# Side-chain swaps in a minibinder against a ribbon-helix-helix protein

The target was a ribbon-helix-helix domain-containing protein from Alphaproteobacteria.

Target sequence: MRKFSVIIAGRHATSISLEDEFYAALCALAAERNMTLNKLVTEIDGTRTTPNLSSALRLYVLKSLLEKLKSAQA

Starting binder sequence: MSKREKYMAKAVQGLKNILALIARPSLKGAKASRKRQKRVQKEIKNDPDLEDIKAEVALQIQIFEEMIINLLNQ

Co-folded model of the target and the binder:
Amino acid sequence: MRKFSVIIAGRHATSISLEDEFYAALCALAAERNMTLNKLVTEIDGTRTTPNLSSALRLYVLKSLLEKLKSAQA
Amino acid sequence: MSKREKYMAKAVQGLKNILALIARPSLKGAKASRKRQKRVQKEIKNDPDLEDIKAEVALQIQIFEEMIINLLNQ
């Protein structure tokens, strides 16, 4: 379990806990988009439909992995 | 351990299995992981408090299915 803090635009710092595997995947996805982790989390928070940010982050990771596998089909 | 904690741990294991299969693809491993997560999905099907976990597991099953298709096409 890894804790980290993000500052969401116009809001106070938010503490998030993710399992190490999800955290590592999220960091890798941020790096691929040339974004800081804070910026990516802020984007996900602004578009999420779930009340739990950690759940939204895990869903983002899973959706991203699925899209990569579909794109690799060629 | 609560039901939520139990099934969150099973969702984390599903992600670990996805990452392992990305690193070292295996048809047998992908099929076994898909079967495991399908069992998890069935076990929580009627639990309204686990909707976020249901969504995670459903995406994981789709990821394993895509991996299987890709491996069968090699």
């Amino acid at each position: 379990m890894r804790k980290f803090s993000v500052i969401i635009a116009g809001r106070h710092a938010t503490s998030i806990s993710l399992e190490d595997e999800f955290y590592a995947a999220l960091c890798a996805l941020a790096a691929e988009r040339n974004m800081t982790l804070n910026k990516l989390v802020t984007e996900i928070d602004g578009t999420r439909t779930t009340p739990n940010l950690s759940s939204a982050l895990r869903l983002y990771v899973l959706k991203s992995l699925l899209e990569k596998l579909k794109s690799a089909q060629a | 351990m609560s039901k939520r904690e139990k099934y969150m741990a099973k969702a984390v294991q599903g992600l670990k299995n996805i990452l392992a299969l990305i690193a070292r693809p295996s048809l047998k491993g992908a099929k076994a992981s898909r079967k495991r997560q399908k069992r998890v999905q069935k076990e929580i099907k009627n639990d309204p408090d686990l909707e976020d976990i249901k969504a995670e597991v459903a995406l994981q099953i789709q990821i394993f299915e895509e991996m299987i298709i890709n491996l069968l096409n090699q």

Each effect reported here rests on a computed assessment of a predicted structure, and nothing was measured.

## Helix 1 and the middle of helix 3

The L15F/E66Q mutant was predicted to outperform the starting design in binding the target. On binder helix 1, L15 had rested against target E21 and F22, and the larger phenylalanine also reached V61 and L62. On helix 3, Q66 kept the glutamate's contacts with target L69 and K70 without its charge. Binder N70 gained a hydrogen bond to the backbone of target L69, while binder D52 left target S55. Fuller hydrophobic packing or the neutral amide could have helped, and both swaps were carried into the current lead.

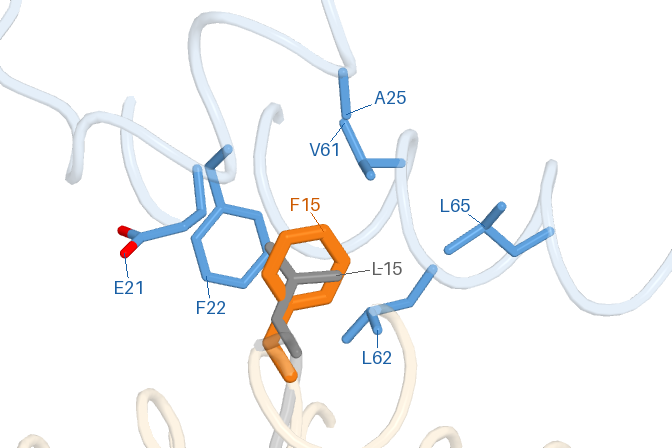
L15F near target E21, F22, V61 and L62, with the old side chain gray, the new one orange and target residues blue. Only one of the repeated predictions is pictured each time, with dashes for its possible hydrogen bonds; only those that persist from model to model count as bonds in the text.

The predicted binding outcome for E56W/I69Y, compared with the current lead, was a gain. On helix 3, W56 gave up the glutamate's salt bridge to target R58 but still lay against R58, L59 and L62, adding contact with target S55 and a hydrogen bond to its backbone. Binder D52 also formed a hydrogen bond to S55. Farther along, Y69 settled against target Q73, which isoleucine had only grazed. The salt bridge thus appeared dispensable, although neither swap could be credited alone. Both were kept.

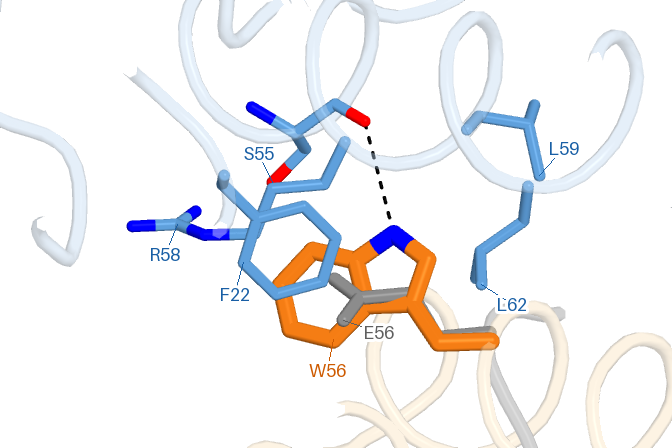
E56W beside target S55, R58, L59 and L62.

The L59D/Q62Y mutant's modelled grip on the target was far looser than before. Binder L59 had nestled among target L59, L62 and K63, and its helix 3 neighbour Q62 had touched target L66. The mutant could not be placed reliably, so its contacts were unknown. Burying a charged aspartate among leucines was a likely cost, though the bulky tyrosine may have contributed.

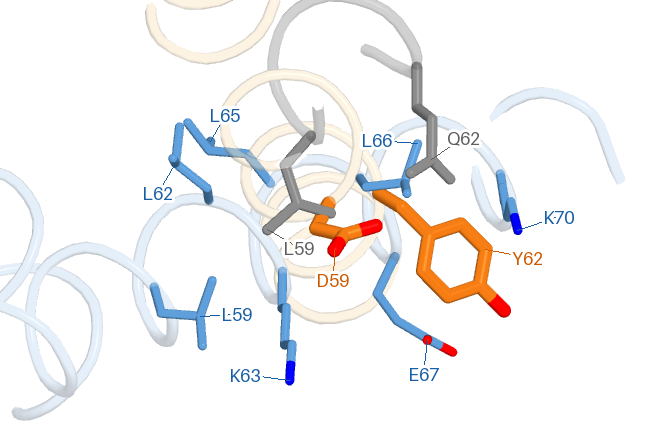
L59D/Q62Y laid onto the earlier design's pose, near target L59, L62, K63 and L66.

In predicted binding, F15D/Y69W underperformed the current lead. F15 had spanned target E21, F22, V61, L62 and L65, and of these aspartate retained only F22. It formed a salt bridge with target R58 but sat near the like charge of E19, and binder K16 lost its salt bridge to target E21. W69 met target Q73 as tyrosine had, which suggested that the damage arose mainly from putting a charge on a largely nonpolar patch.

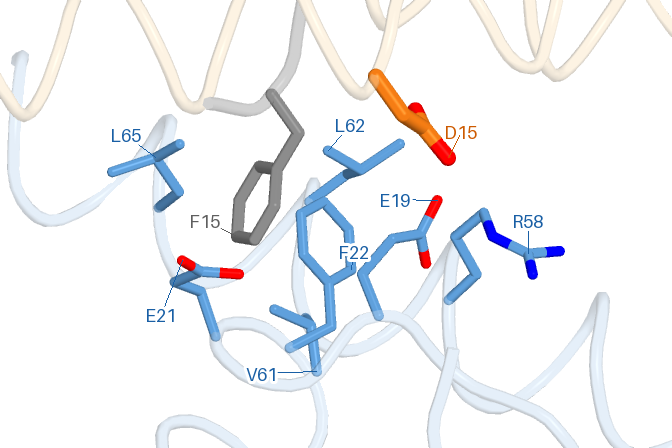
F15D among target E19, E21, F22, R58, V61, L62 and L65.

For L19P/I63V, the computed binding outcome against the current lead was a loss. Binder L19 had touched target E21, whereas proline made no lasting contact and, lacking a backbone amide hydrogen, may have distorted helix 1. On helix 3, I63 had bridged target L62, L66 and L69, but valine, one carbon smaller, reached only L66. Either change could have accounted for the result.

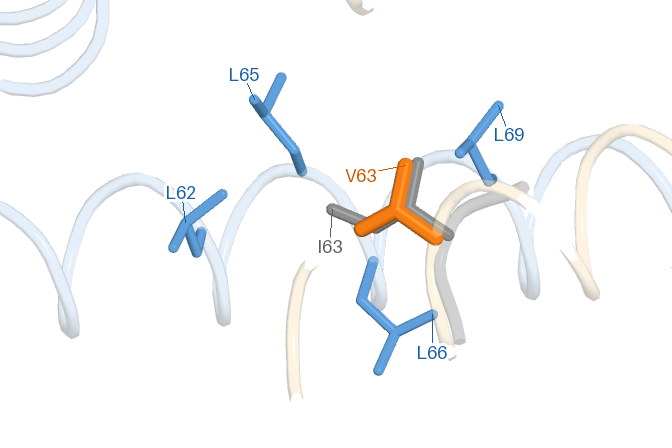
I63V facing target L62, L65, L66 and L69.

## The polar rim and its neighbours

The K16L/Q66E mutant's grip was predicted to be much looser than the current lead's. On helix 1, leucine still touched target E21 but could not replace the lysine's salt bridge, and binder F15 slipped off target L65. E66 stayed against target L69 and K70 and added a hydrogen bond to Q73. Both swaps made the binder more negative, and the new bond apparently did not offset the lost ion pair, the cost of desolvating a glutamate, or both.

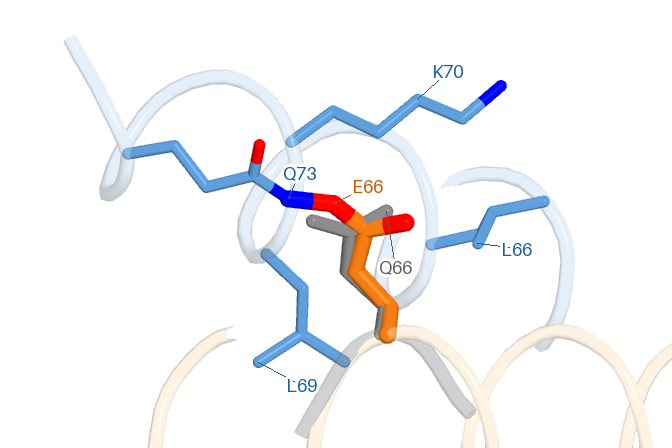
Q66E beside target L66, L69, K70 and Q73.

The modelled binding of M8Y/N70Q fell short of the current lead's. On helix 1, M8 had only brushed target E19, while tyrosine packed against both E19 and R58 and hydrogen-bonded to each. Q70, like the asparagine, bonded to the backbone of target L69 and touched Q73. However, binder W56 lost its hold on target S55 and L59. The tyrosine may have disturbed the packing around target R58, gaining contacts at a neighbour's expense, but its effect was not isolated.

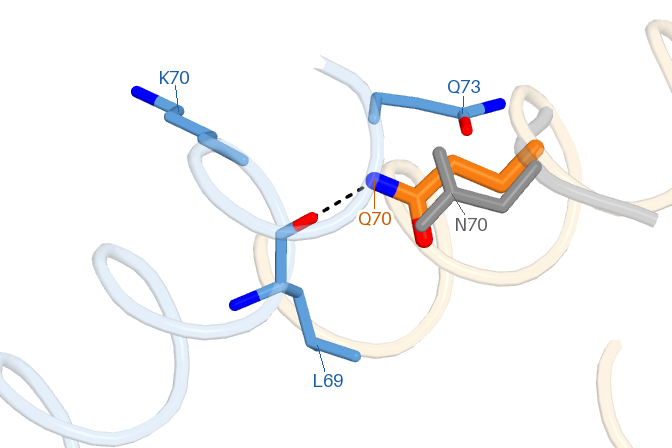
N70Q near target L69, K70 and Q73.

With the current lead as the point of comparison, the predicted binding outcome for N70F was a wash. Near the end of helix 3, phenylalanine still touched target Q73 but could not hydrogen-bond to the backbone of L69. Elsewhere, binder I22 and I63 replaced F15 against target L65. The hydrogen bond was probably worth little or was balanced by the repacking, and N70 stayed.

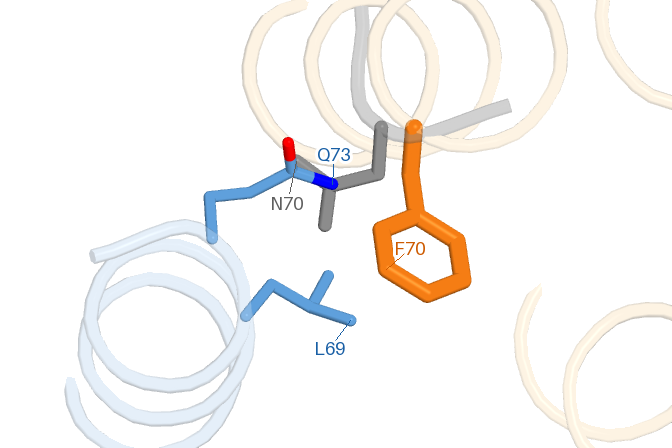
N70F beside target L69 and Q73.

The F15L/Q66E mutant's computed grip was looser than before. With these starting residues restored, L15 held target E21 and F22 but no longer reached V61, L62 or L65. E66 again hydrogen-bonded to target Q73, while binder N70 lost its bond to the target backbone. Glutamate at position 66 had now appeared in two weaker-ranked mutants, which cast suspicion on its charge without clearing the smaller leucine.

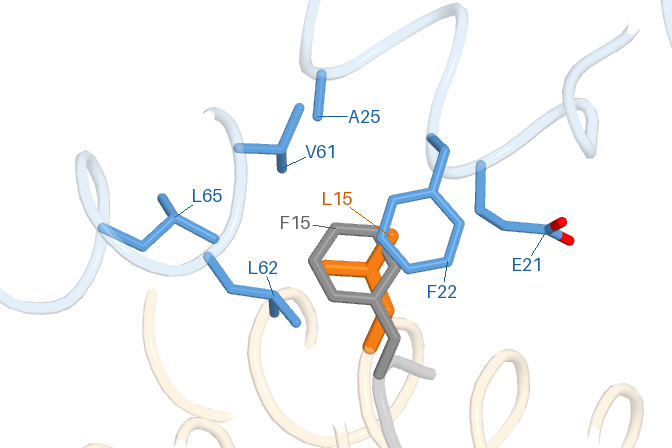
F15L facing target E21, F22, V61, L62 and L65.

## Along the face of helix 3

W56G/L59D was predicted to underperform the current lead in binding by a wide margin. The two original side chains had together covered target S55, R58, L59, L62 and K63, and no dependable arrangement of the complex emerged for the mutant. Glycine could have destabilized helix 3, but the aspartate was shared with the earlier L59D/Q62Y setback, again suggesting that this site rejected a negative charge.

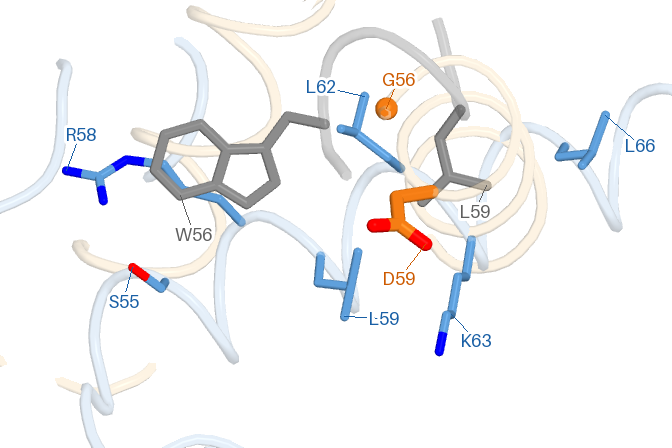
W56G/L59D laid onto the earlier design's pose, near target S55, R58, L59, L62 and K63.

The computed binding outcome for W56A, relative to the current lead, was a gain. Alanine gave up the tryptophan's broad packing and hydrogen bond, and only skimmed target L59 and L62. Around it, binder M8, I22 and D52 picked up contacts with target R58, L65 and S55, respectively. A small, helix-favoring residue may have let the surfaces settle together more comfortably. By inference, the earlier E56W/I69Y gain had not required bulk at position 56. A56 joined the current lead.

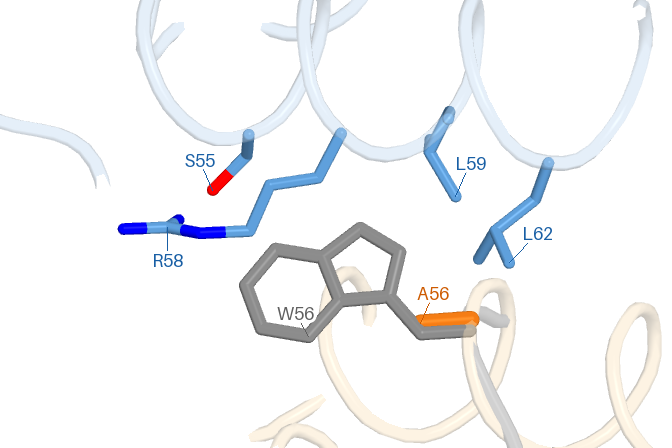
W56A opposite target S55, R58, L59 and L62.

The Q66Y mutant's predicted grip was no tighter or looser than before. Tyrosine kept the contacts with target L69 and K70 and added L66, but binder M67 lost its packing against target L69, and binder N70 lost its hydrogen bond there. The ring seemed to trade one set of contacts for another, and Q66 remained.

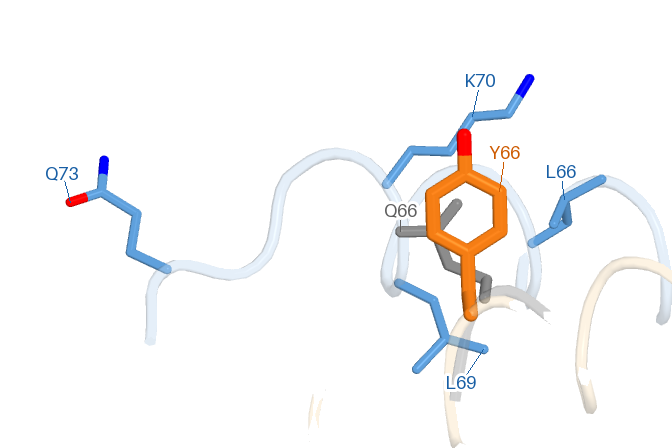
Q66Y near target L66, L69, K70 and Q73.

In modelled binding, I22L/D52L fell far behind the current lead. On helix 1, L22 met target L65 as isoleucine had. Early in helix 3, L52 lay against target T50 and S55 but lacked the aspartate's hydrogen bond to S55. A greasy side chain may have suited these hydroxyl-bearing residues poorly, although the contacts did not fully explain so large a drop or exclude a role for I22L.

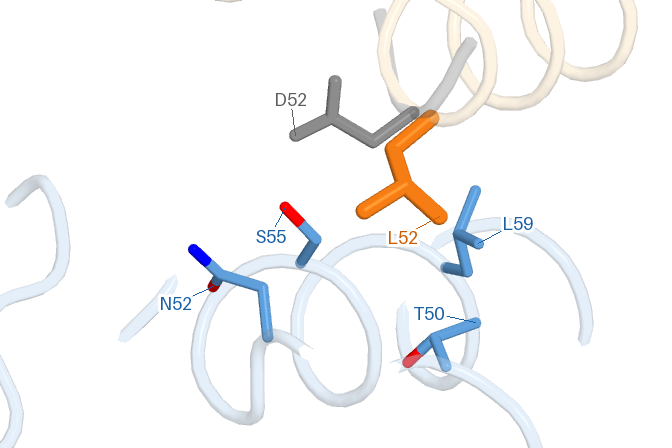
D52L beside target T50, N52, S55 and L59.

## The C-terminal turns of helix 3

For Q66H, the expected binding outcome against the current lead was a wash. Histidine kept target K70, left L69, touched L66 and hydrogen-bonded to Q73. As with tyrosine, binder M67 and N70 lost their interactions with target L69. The position appeared to accept various largely uncharged side chains, and the swap was not adopted.

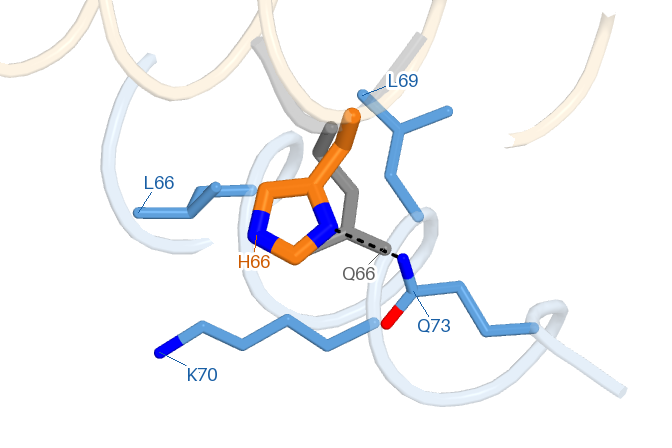
Q66H among target L66, L69, K70 and Q73.

The N73Q mutant's modelled grip was about as tight as before. At the tip of helix 3, binder N73 had scarcely reached target Q73, and the longer glutamine found no steady partner. A conservative swap so far out probably had little to alter, and the current lead stood.

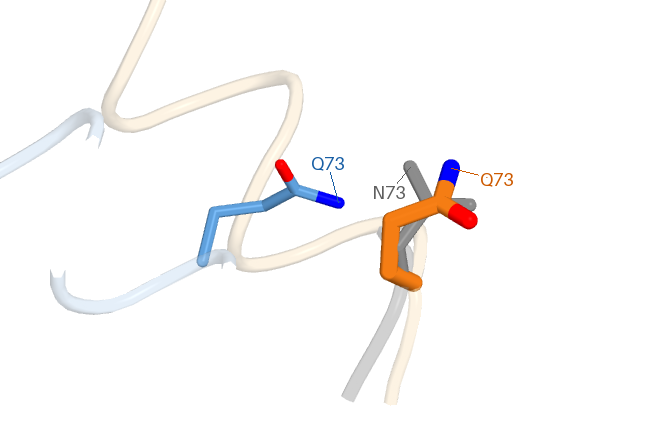
The binder's N73Q swap near target Q73.

The predicted binding of Q66Y/Y69S paralleled that of the current lead. Y66 spread across target L66, L69, K70 and Q73, again at the expense of the links from binder M67 and N70 to target L69. Serine replaced the packing of Y69 against target Q73 with a hydrogen bond, and binder N70 bonded there too. A ring at position 69 thus seemed unnecessary, at least alongside Y66. Neither swap was retained.

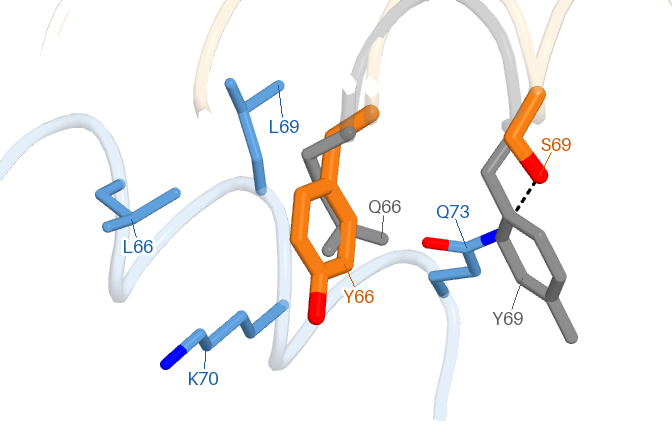
Q66Y/Y69S beside target L66, L69, K70 and Q73.

## The nonpolar centre of the interface

The I63E mutant's computed grip was far looser than before. Binder I63 had sat within a cluster of target leucines, L62, L65, L66 and L69, and with glutamate there the binder had no trustworthy placement. Leucines offer a carboxylate nothing in exchange for the water it must shed, so this single swap pointed strongly to a need for nonpolar packing.

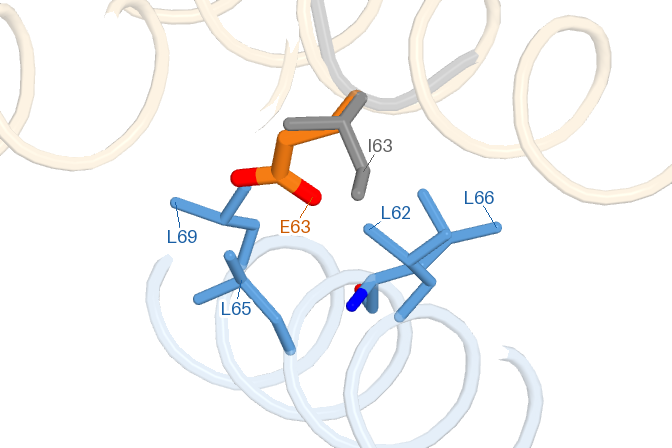
I63E laid onto the earlier design's pose, facing target L62, L65, L66 and L69.

F15L/A32E roughly matched the current lead in predicted binding. L15 kept target E21 and F22 but lost A25, V61 and L62, while position 32, on helix 2, had no steady target contact in either form. The contacts did not explain why the reduced packing cost so little. Phenylalanine was evidently not essential in this setting, which hinted that position 66 had mattered in the earlier paired swaps. The current lead was unchanged.

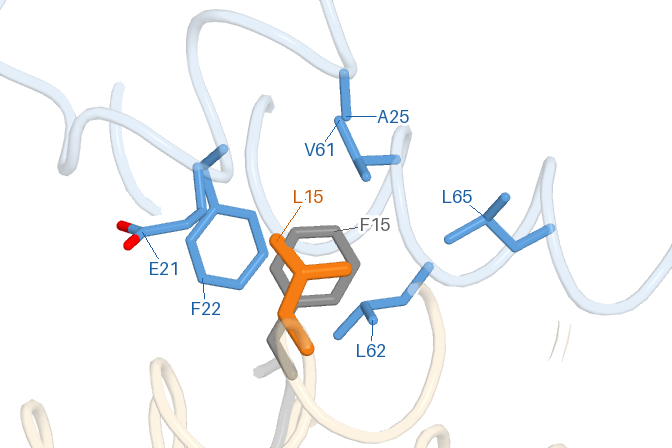
F15L near target E21, F22, A25, V61 and L62.

## The whole interface

The best design of the series was the W56A mutant, which differed from the start by L15F/E56A/E66Q/I69Y. It was predicted to bind far better than the starting design, and its interface was modelled with confidence.

Final binder sequence: MSKREKYMAKAVQGFKNILALIARPSLKGAKASRKRQKRVQKEIKNDPDLEDIKAAVALQIQIFEQMIYNLLNQ

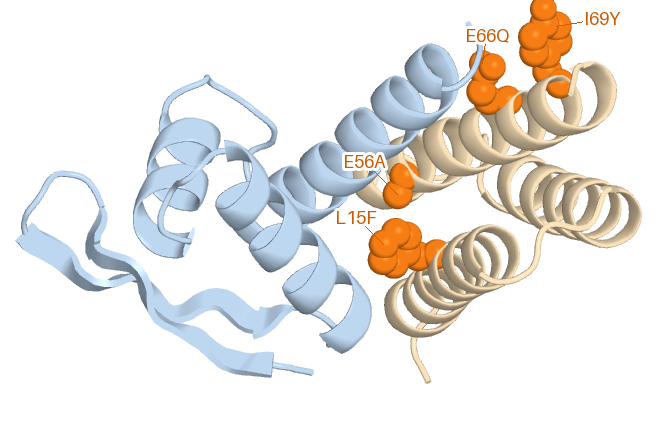
The whole final complex, with the target pale blue, the binder pale orange and the side chains that differ from the start as orange spheres.

The predictions favored a nonpolar centre, with binder L59 and I63 against the target's leucine-rich helix and a hydrophobic residue at position 15 against target F22. Phenylalanine reached farthest there, though leucine sufficed in one setting. Alanine was preferred to tryptophan at position 56. Around this centre, the better-ranked designs kept binder K16 paired with target E21 and binder D52 hydrogen-bonded to target S55, although neither was tested alone. Glutamine, tyrosine and histidine served about equally at binder position 66, and positions 69, 70 and 73 appeared permissive.

The predictions most clearly disfavored negative charge in the centre, directly at binder position 63 and through paired swaps at 15 and 59. Paired swaps also argued, less firmly, against glutamate at 66, proline within helix 1, a shorter side chain at 63, tyrosine at 8, and leucine in place of K16 or D52.